# A nanobody against a helix and its neighbouring loops

The surface covered by this nanobody consisted of one face of a helix, the loop following it and another loop near the C-terminus of the target, a DUF3253 domain-containing protein from Hyphomicrobiales. All structures and outcomes described here were predicted by computation, and none was measured.

Target sequence: MTSNQSHDPAALRAAILDLLAQKPEGKSISPTEAARSIAGPDEQQWSRLMKPLRAVAIEMAKAGELQILRKNKPANPSDFRGVYRLALPPNDANGSGAS

Starting nanobody: EVQLVESGGGLVQPGGSLRLSCAASGRPLSTLIMAWYRQAPGKGRELVAGIFLLGKTKYADSVKGRFTISRDNAKNTLYLQMNSLRPEDTAVYYCVALDTSRLPRNVYNEKNFEYWGQGTLVTVSS

Here is the predicted structure of the unmutated complex.
């Protein structure tokens, strides 16, 4: 895979999901972890992914595929700032509610 | 709805090779986390190999170095190349898939795979 393919939203979504799928039950990941999983440990390479990855994560959260977490609580994907993490929703997320 | 159909099983001598195929329909493989499970007579199901969306693979210790999981997204087909087969590899092999739109925690728990093929029998015997 070439580095030009790493900005593809579908590839970014797949990287987020693959990393989340590998984590112990419900453990969150940082966006930096996701970027590094695609681009490797070189900051010049993975830092370029941070902005497009945030955009993909927002779309995924709106679709219910993951939660954006601030301070270990679900955040509004349309209105959040600062450091965030990503997690899979709880199994049977229909009744979990925000906390 | 995803349907999975395995093929390629059969009788093979110890040390032989087989290639299993799993034809998927209903959704592109690129949207599924997939794996092979097997069930030997009188035993529970066990994970053999899995493949993630970007192609990362995992294997049971008992098959590492002998089996290779792969896929061809254009043909919507998952494969398991099985080399250096042993009698203890005798089992029904199942292709399994999990839709990523509702990815559960603990992905490789057997209970979380929603789609199972009918299975293909592999017998390793002289």
């Amino acid at each position: 895979m070439t580095s030009n393919q790493s900005h593809d939203p579908a590839a970014l979504r797949a990287a987020i999901l693959d990393l989340l799928a590998q984590k112990p039950e419900g453990k969150s990941i940082s966006p930096t972890e996701a970027a590094r999983s695609i681009a490797g440990p070189d900051e010049q390479q993975w830092s370029r992914l941070m902005k497009p990855l945030r955009a993909v994560a927002i779309e995924m959260a709106k679709a219910g595929e993951l939660q954006i977490l601030r301070k270990n609580k679900p955040a509004n994907p349309s209105d959040f700032r600062g450091v965030y993490r990503l997690a899979l929703p709880p199994n049977d997320a229909n009744g979990s509610g925000a906390s | 709805e995803v349907q999975l159909v395995e093929s390629g099983g059969g009788l093979v001598q110890p040390g032989g090779s087989l290639r299993l195929s799993c034809a998927a329909s209903g959704r592109p493989l690129s949207t599924l986390i997939m794996a092979w499970y097997r069930q030997a007579p009188g035993k529970g199901r066990e994970l053999v190999a899995g493949i993630f969306l970007l192609g990362k693979t995992k294997y049971a210790d008992s098959v590492k170095g002998r089996f290779t999981i792969s896929r061809d997204n254009a043909k919507n087909t998952l494969y398991l190349q099985m080399n250096s087969l042993r009698p203890e590899d005798t089992a029904v092999y199942y292709c399994v898939a999990l839709d990523t739109s509702r990815l559960p925690r603990n992905v490789y728990n057997e209970k979380n795979f929603e789609y199972w093929g009918q299975g293909t029998l592999v017998t390793v015997s002289s």

Residues are numbered sequentially along each chain, not by an antibody scheme. The target helix presented alanines and Leu17 among the polar Arg13, Asp18 and Gln22. The nanobody's second binding loop, CDR2, lay against it, while CDR3 reached from the helix to the target loops containing Glu25 and Leu88. Each candidate was made from the best design so far and compared with it.

## 1. Val107 to Phe

The binder's Val107, in CDR3, rested on target Ala21. With Phe in its place, predicted affinity fell sharply. The candidate could not be placed reliably on the target, perhaps because an aromatic ring needed more room than the helix allowed.

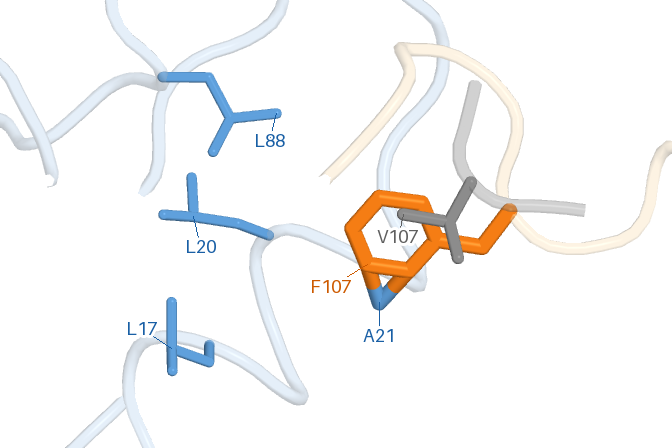
Val107 to Phe, with the old side chain in gray, the new one in orange and target Leu17, Leu20, Ala21 and Leu88 in blue. These views use one predicted model apiece and draw its polar contacts as dashes; the discussion ignores those that don't recur across predictions.

## 2. Ser101 to Thr

Ser101 in CDR3 only grazed target Arg13 and Glu65. Mutation to Thr left predicted affinity about the same and was not kept. Thr made the same marginal contacts, and although binder Tyr108 now met target Gln22, the added methyl group appeared to offer little.

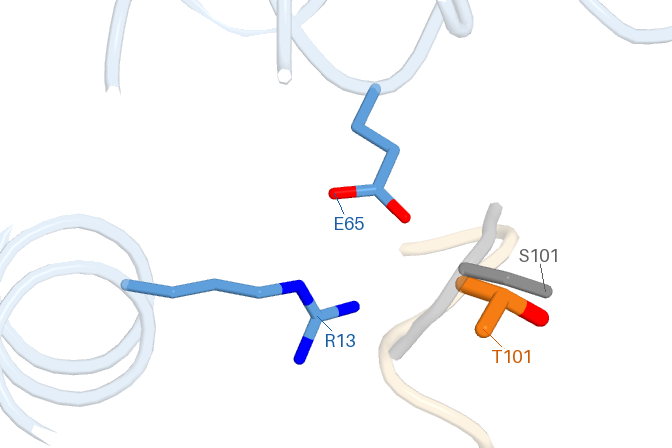
Ser101 to Thr beside target Arg13 and Glu65.

## 3. Leu29 to Ile

Leu29, in CDR1, had no lasting contact with the target. Its mutation to Ile was expected to help, and this candidate became the best design so far. Ile29 also stayed off the target, while binder Arg105 gained a contact with target Asn91. An indirect effect on loop shape is possible, but no contact at position 29 explained the gain.

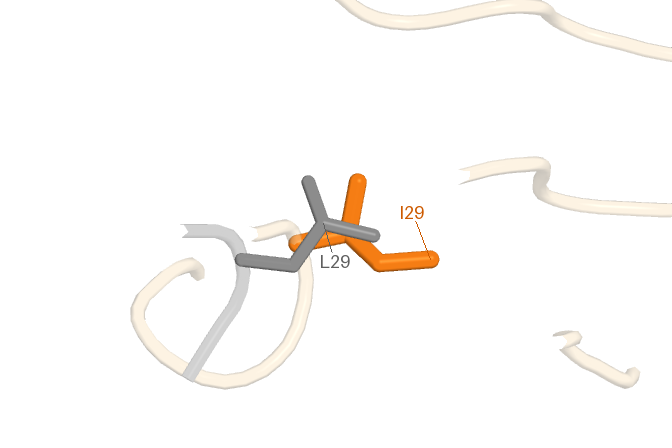
Leu29 to Ile, with no target residue near enough to show.

## 4. Phe52 to Tyr and Thr100 to Val

Phe52 in CDR2 lay across target Asp18, Ala21 and Gln22, and Thr100 in CDR3 hydrogen-bonded to target Arg13 through both backbone and side chain. Mutating them to Tyr and Val brought a large predicted loss.

Tyr52 kept the same neighbours, but Val100 touched target Leu17 instead of bonding to Arg13, and binder Arg105 left target Gly26. Valine has no hydroxyl, so the missing bonds were a plausible cause, although this candidate did not separate the mutations.

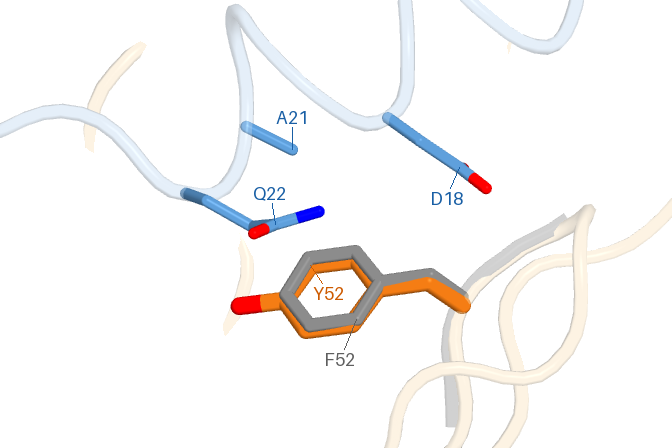
Phe52 to Tyr against target Asp18, Ala21 and Gln22.

## 5. Phe52 to Arg and Thr100 to Asp

Here Arg replaced the Phe52 ring on the target helix, and Asp replaced Thr100, the partner of target Arg13. The pair was expected to hurt badly, and no dependable binding arrangement emerged. Two new charges may have been costly to bury, even with opposite charges nearby, but neither could be blamed individually.

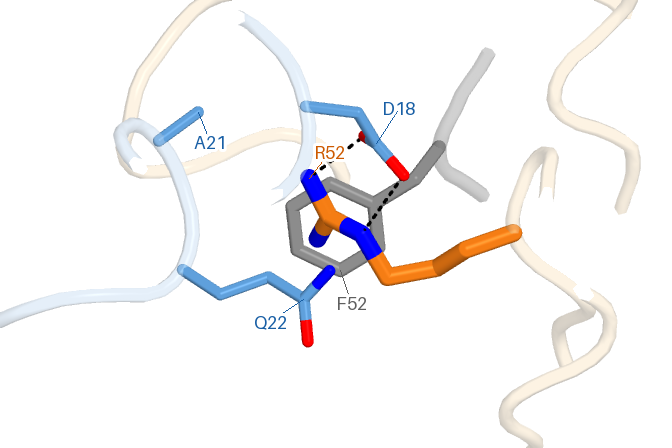
Phe52 to Arg with target Asp18, Ala21 and Gln22.

## 6. Glu114 to Asp

Glu114 in CDR3 did not engage the target consistently. Shortening it to Asp made no appreciable difference to predicted affinity, and the candidate was set aside. Asp preserved the charge and likewise found no steady partner on the target.

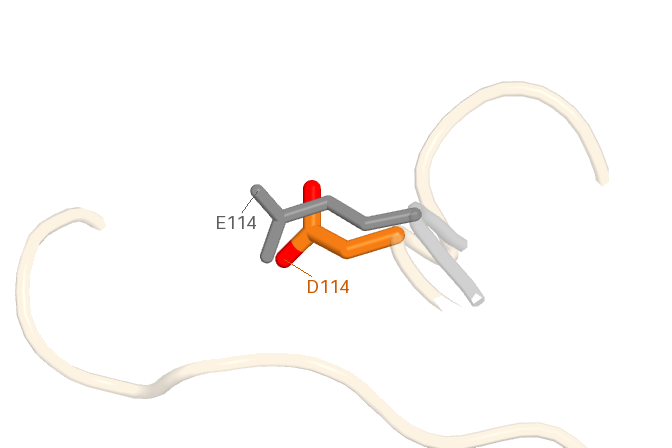
Glu114 to Asp, with no target residue within drawing distance.

## 7. Lys56 to Thr

Lys56 in CDR2 lay against target Gln22 and hydrogen-bonded to it. Predicted affinity fell when it became Thr. The new residue still touched Gln22 but formed no bond, probably for lack of reach. An added contact between binder Arg105 and target Pro89 did not make up the difference.

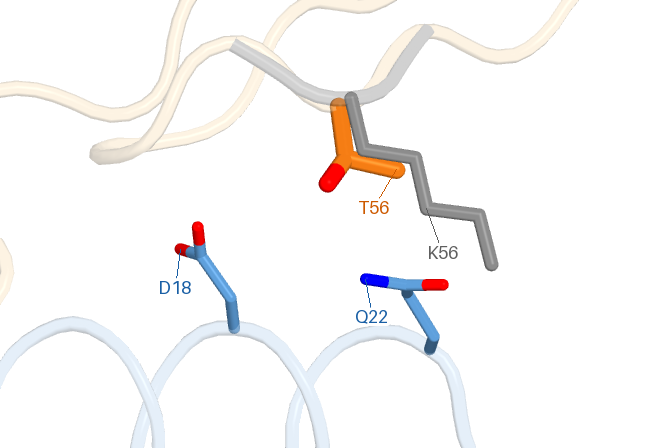
Lys56 to Thr near target Asp18 and Gln22.

## 8. Tyr108 to Phe

In the best design so far, Tyr108 of CDR3 had no persistent target contact. Removing its hydroxyl by mutation to Phe gave a predicted gain, and Phe108 was carried forward with Ile29. It made no steady contact either, so the interface offered no explanation.

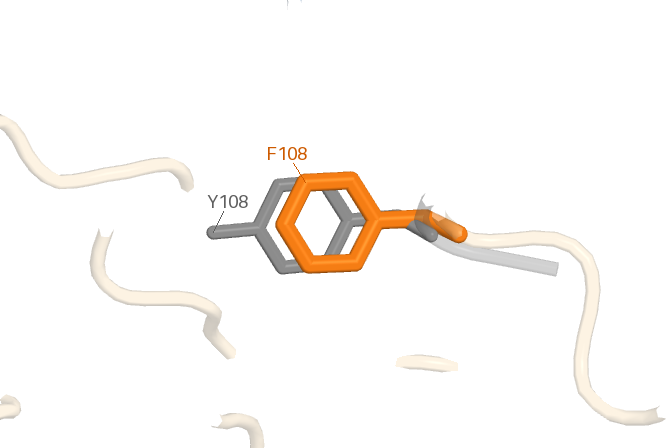
Tyr108 to Phe, with no target residue close enough to appear.

## 9. Arg105 to Leu

Arg105 in CDR3 spanned the two target loops, touching Glu25, Gly26, Leu88, Pro90 and Asn91. Its side chain hydrogen-bonded to the backbone of Leu88 and Pro89, and its own backbone bonded to Asn91. Mutation to Leu was expected to hurt.

Only the contact with Leu88 survived. Exposed backbone carbonyls suit a long hydrogen-bond donor, and Leu presumably lacked both the length and the chemistry.

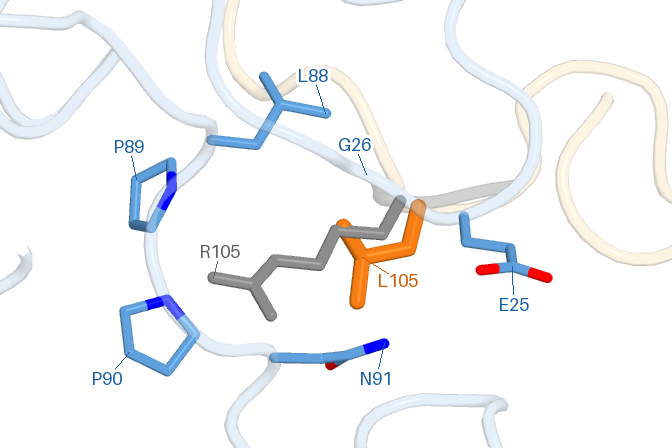
Arg105 to Leu among target Glu25, Gly26, Leu88, Pro89, Pro90 and Asn91.

## 10. Leu53 to Asn

Leu53 in CDR2 nestled against target Ala14, Leu17 and Asp18, with its backbone bonded to Asp18. Asn at this position produced a large predicted loss.

The backbone bond remained, but the side-chain packing vanished. Binder Phe52 also lost touch with Asp18, and binder Thr100 lost its backbone bond to target Arg13. A polar amide probably suited this largely nonpolar patch poorly, despite being similar in size to Leu.

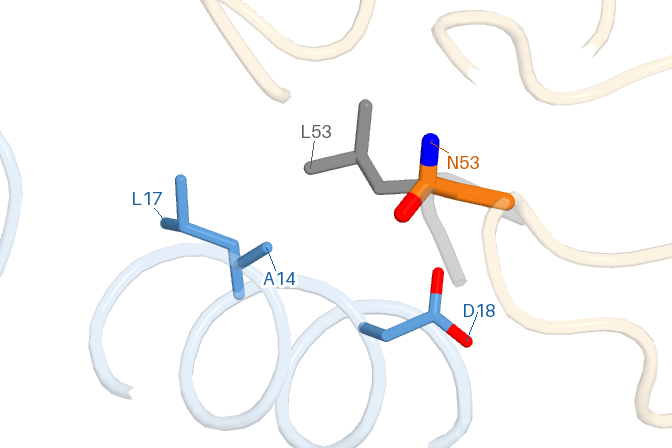
Leu53 to Asn against target Ala14, Leu17 and Asp18.

## 11. Leu103 to Thr

Leu103 in CDR3 bridged Leu17 and Ala21 of the target helix and Leu88 of the nearby loop. On mutation to Thr, predicted affinity fell steeply. Thr reached only Leu88, and binder Arg105 lost its bonds to the backbone of target Leu88 and Pro89. Leucine may therefore have both filled a hydrophobic hollow and positioned its neighbour.

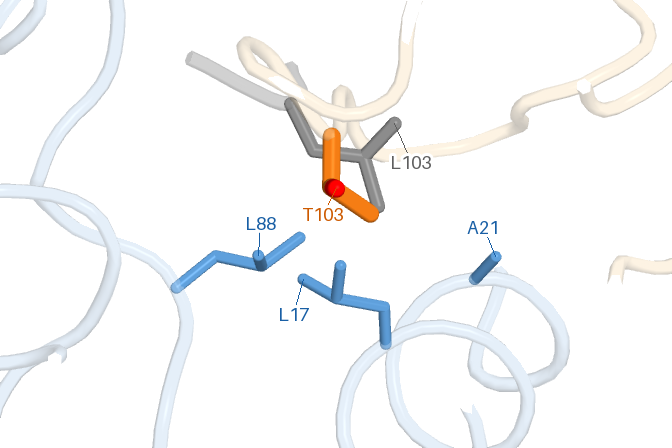
Leu103 to Thr with target Leu17, Ala21 and Leu88.

## 12. Phe52 to Val

The binder's Phe52 covered target Asp18, Ala21 and Gln22. Exchanging it for Val led to a predicted loss. Val touched Asp18 alone, which suggested that a small hydrophobic group could not stretch to the next helical turn as the ring had.

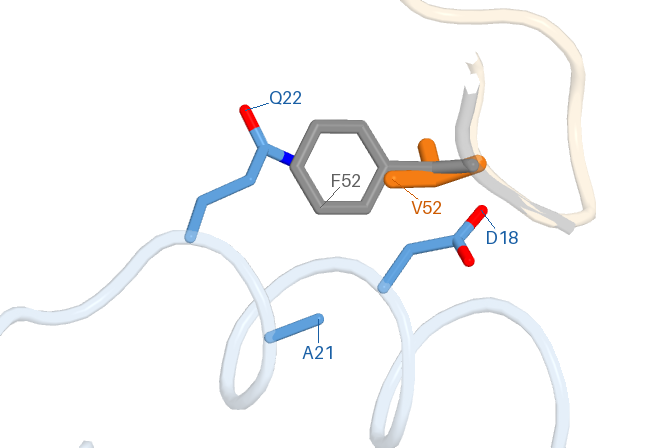
Phe52 to Val beside target Asp18, Ala21 and Gln22.

## 13. Leu54 to Arg

Leu54 in CDR2 sat on target Ala14 and Ala15 and bonded to Asp18 through its backbone. With Arg there, predicted affinity was essentially unchanged, so Leu stayed.

Arg retained those interactions, added contacts with target Asp18 and Ile38, and bonded to the backbone of Ser37. The cost of ordering and partly desolvating a flexible, charged side chain may have cancelled their benefit.

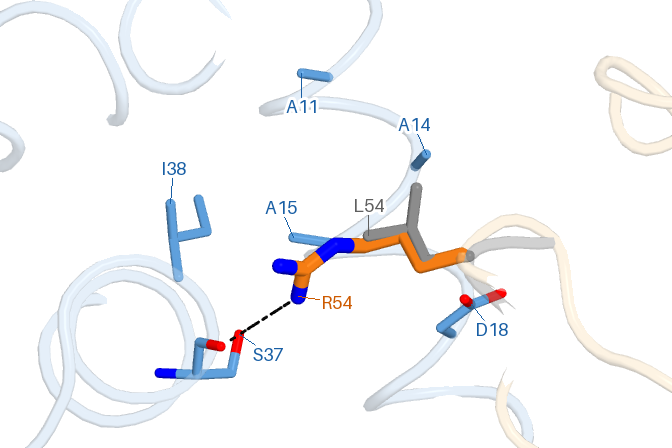
Leu54 to Arg with target Ala11, Ala14, Ala15, Asp18, Ser37 and Ile38.

## 14. Leu54 to His and Arg105 to Tyr

His replaced Leu54 on the target's helical alanines, while Tyr replaced Arg105 between the target loops. Together they were expected to hurt severely. No trustworthy complex was obtained. Removing Arg105 had already been unfavourable in candidate 9, but the share of each mutation here remained unknown.

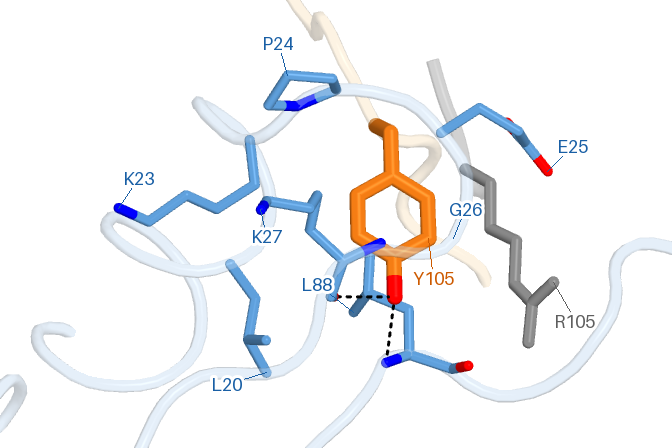
Arg105 to Tyr near target Leu20, Lys23, Pro24, Glu25, Gly26, Lys27 and Leu88.

## 15. Phe52 to Trp and Leu54 to Ile

Binder Phe52 and Leu54 lay along the target helix between Ala14 and Gln22. When they became Trp and Ile, the predicted loss was large. The binder's placement was too uncertain to assign contacts. The larger ring, the branch next to the backbone in Ile, or both may have disturbed the fit of CDR2.

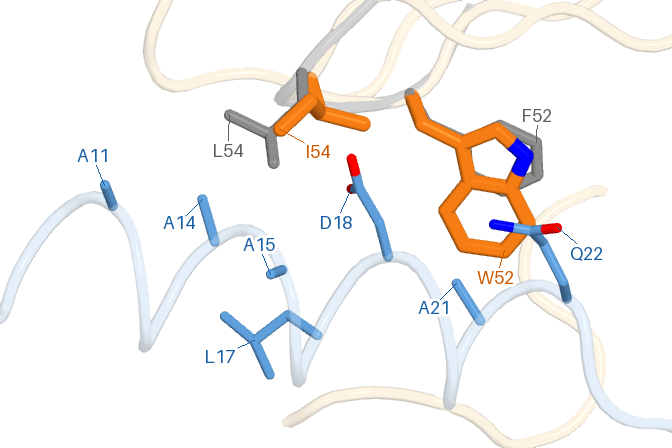
Phe52 to Trp and Leu54 to Ile, laid onto the earlier design's pose, with target Ala14, Ala15, Leu17, Asp18, Ala21 and Gln22.

## 16. Leu103 to Phe

Binder Leu103, lodged among target Leu17, Ala21 and Leu88, was enlarged to Phe. Predicted affinity dropped a long way. Phe touched the same residues, so the contacts alone did not account for the result. Taken with the Thr variant, it suggested that the site required leucine's shape as well as its hydrophobicity.

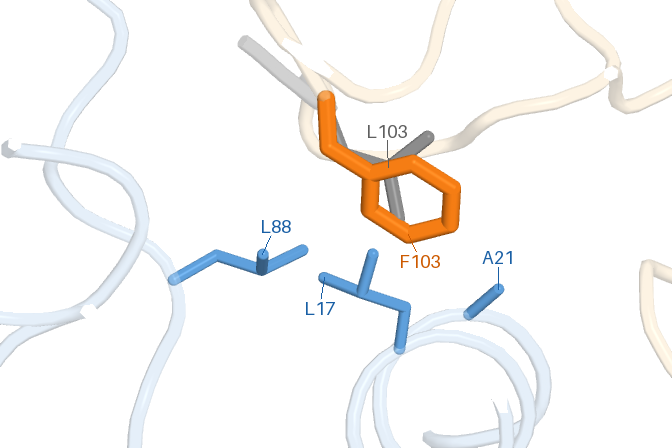
Leu103 to Phe among target Leu17, Ala21 and Leu88.

## 17. Leu54 to Phe

Phe took the place of binder Leu54 over target Ala14 and Ala15. This mutation was expected to hurt greatly, and it left the binding geometry unresolved. Since Arg had been tolerated, size alone was an unlikely cause. A rigid ring may have been unable to bend away from the helix as a flexible chain could.

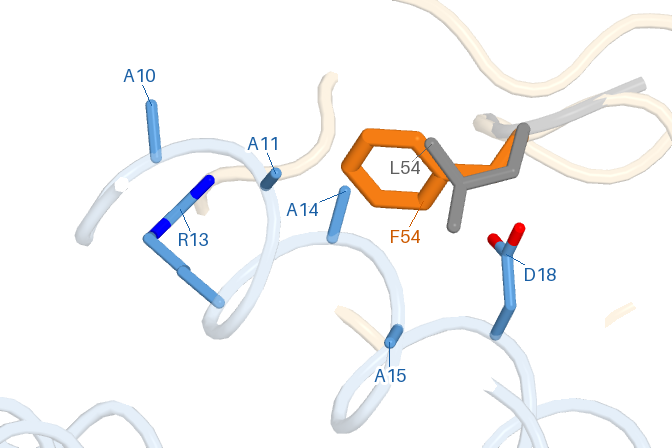
Leu54 to Phe, laid onto the earlier design's pose, with target Ala10, Ala11, Arg13, Ala14, Ala15 and Asp18.

## 18. Phe52 to Tyr and Glu114 to Asp

Binder Phe52, on target Asp18, Ala21 and Gln22, became Tyr, and Glu114, which had no steady target partner, became Asp. Predicted affinity rose, and both mutations were kept.

Tyr52 held the same contacts and Asp114 stayed clear of the target. Binder Leu103 gained target Leu20, while binder Thr100 lost its backbone bond to Arg13. Asp114 had been neutral in candidate 6, making Tyr52 the likelier contributor, though it was never tried alone. By the same inference, Val100 was the likelier source of the loss in candidate 4.

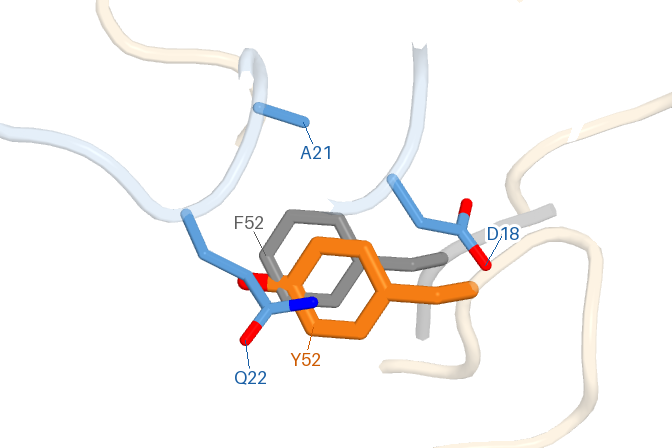
Phe52 to Tyr over target Asp18, Ala21 and Gln22.

## What the target asked of a binder

Candidate 18 ranked best overall. It carried Ile29, Tyr52, Phe108 and Asp114, its interface was modelled with confidence, and its predicted affinity stood far above that of the starting nanobody.

Final sequence: EVQLVESGGGLVQPGGSLRLSCAASGRPISTLIMAWYRQAPGKGRELVAGIYLLGKTKYADSVKGRFTISRDNAKNTLYLQMNSLRPEDTAVYYCVALDTSRLPRNVFNEKNFDYWGQGTLVTVSS

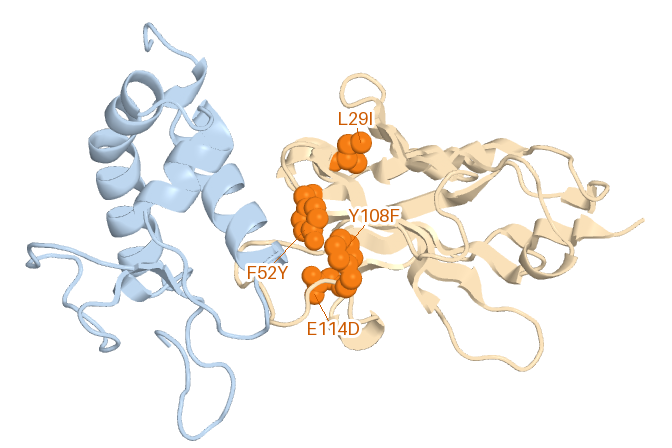
The whole final complex, with the target in pale blue, the binder in pale orange and the side chains that differ from the start as orange spheres.

Along the target helix, the predictions favoured closely fitted, mostly nonpolar binder side chains: Tyr or Phe at 52 across Asp18, Ala21 and Gln22, Leu at 53 on Ala14 and Leu17, Leu at 103 between the helix and Leu88, and a compact Val at 107 on Ala21. Position 54 accepted Leu or the flexible Arg.

The favoured polar links ran from the backbone of binder residues 53 and 54 to target Asp18, from Lys56 to target Gln22, and from Arg105 to the backbone of target Leu88 and Pro89. Thr100 seemed worth retaining, although it was changed only in pairs and was not among the final contacts. Away from the interface, Ile29 and Phe108 were preferred for reasons that remained unclear.

The predictions argued against Phe at binder positions 54, 103 and 107, small polar replacements for the leucines at 53 and 103, and shorter side chains at 52, 56 and 105.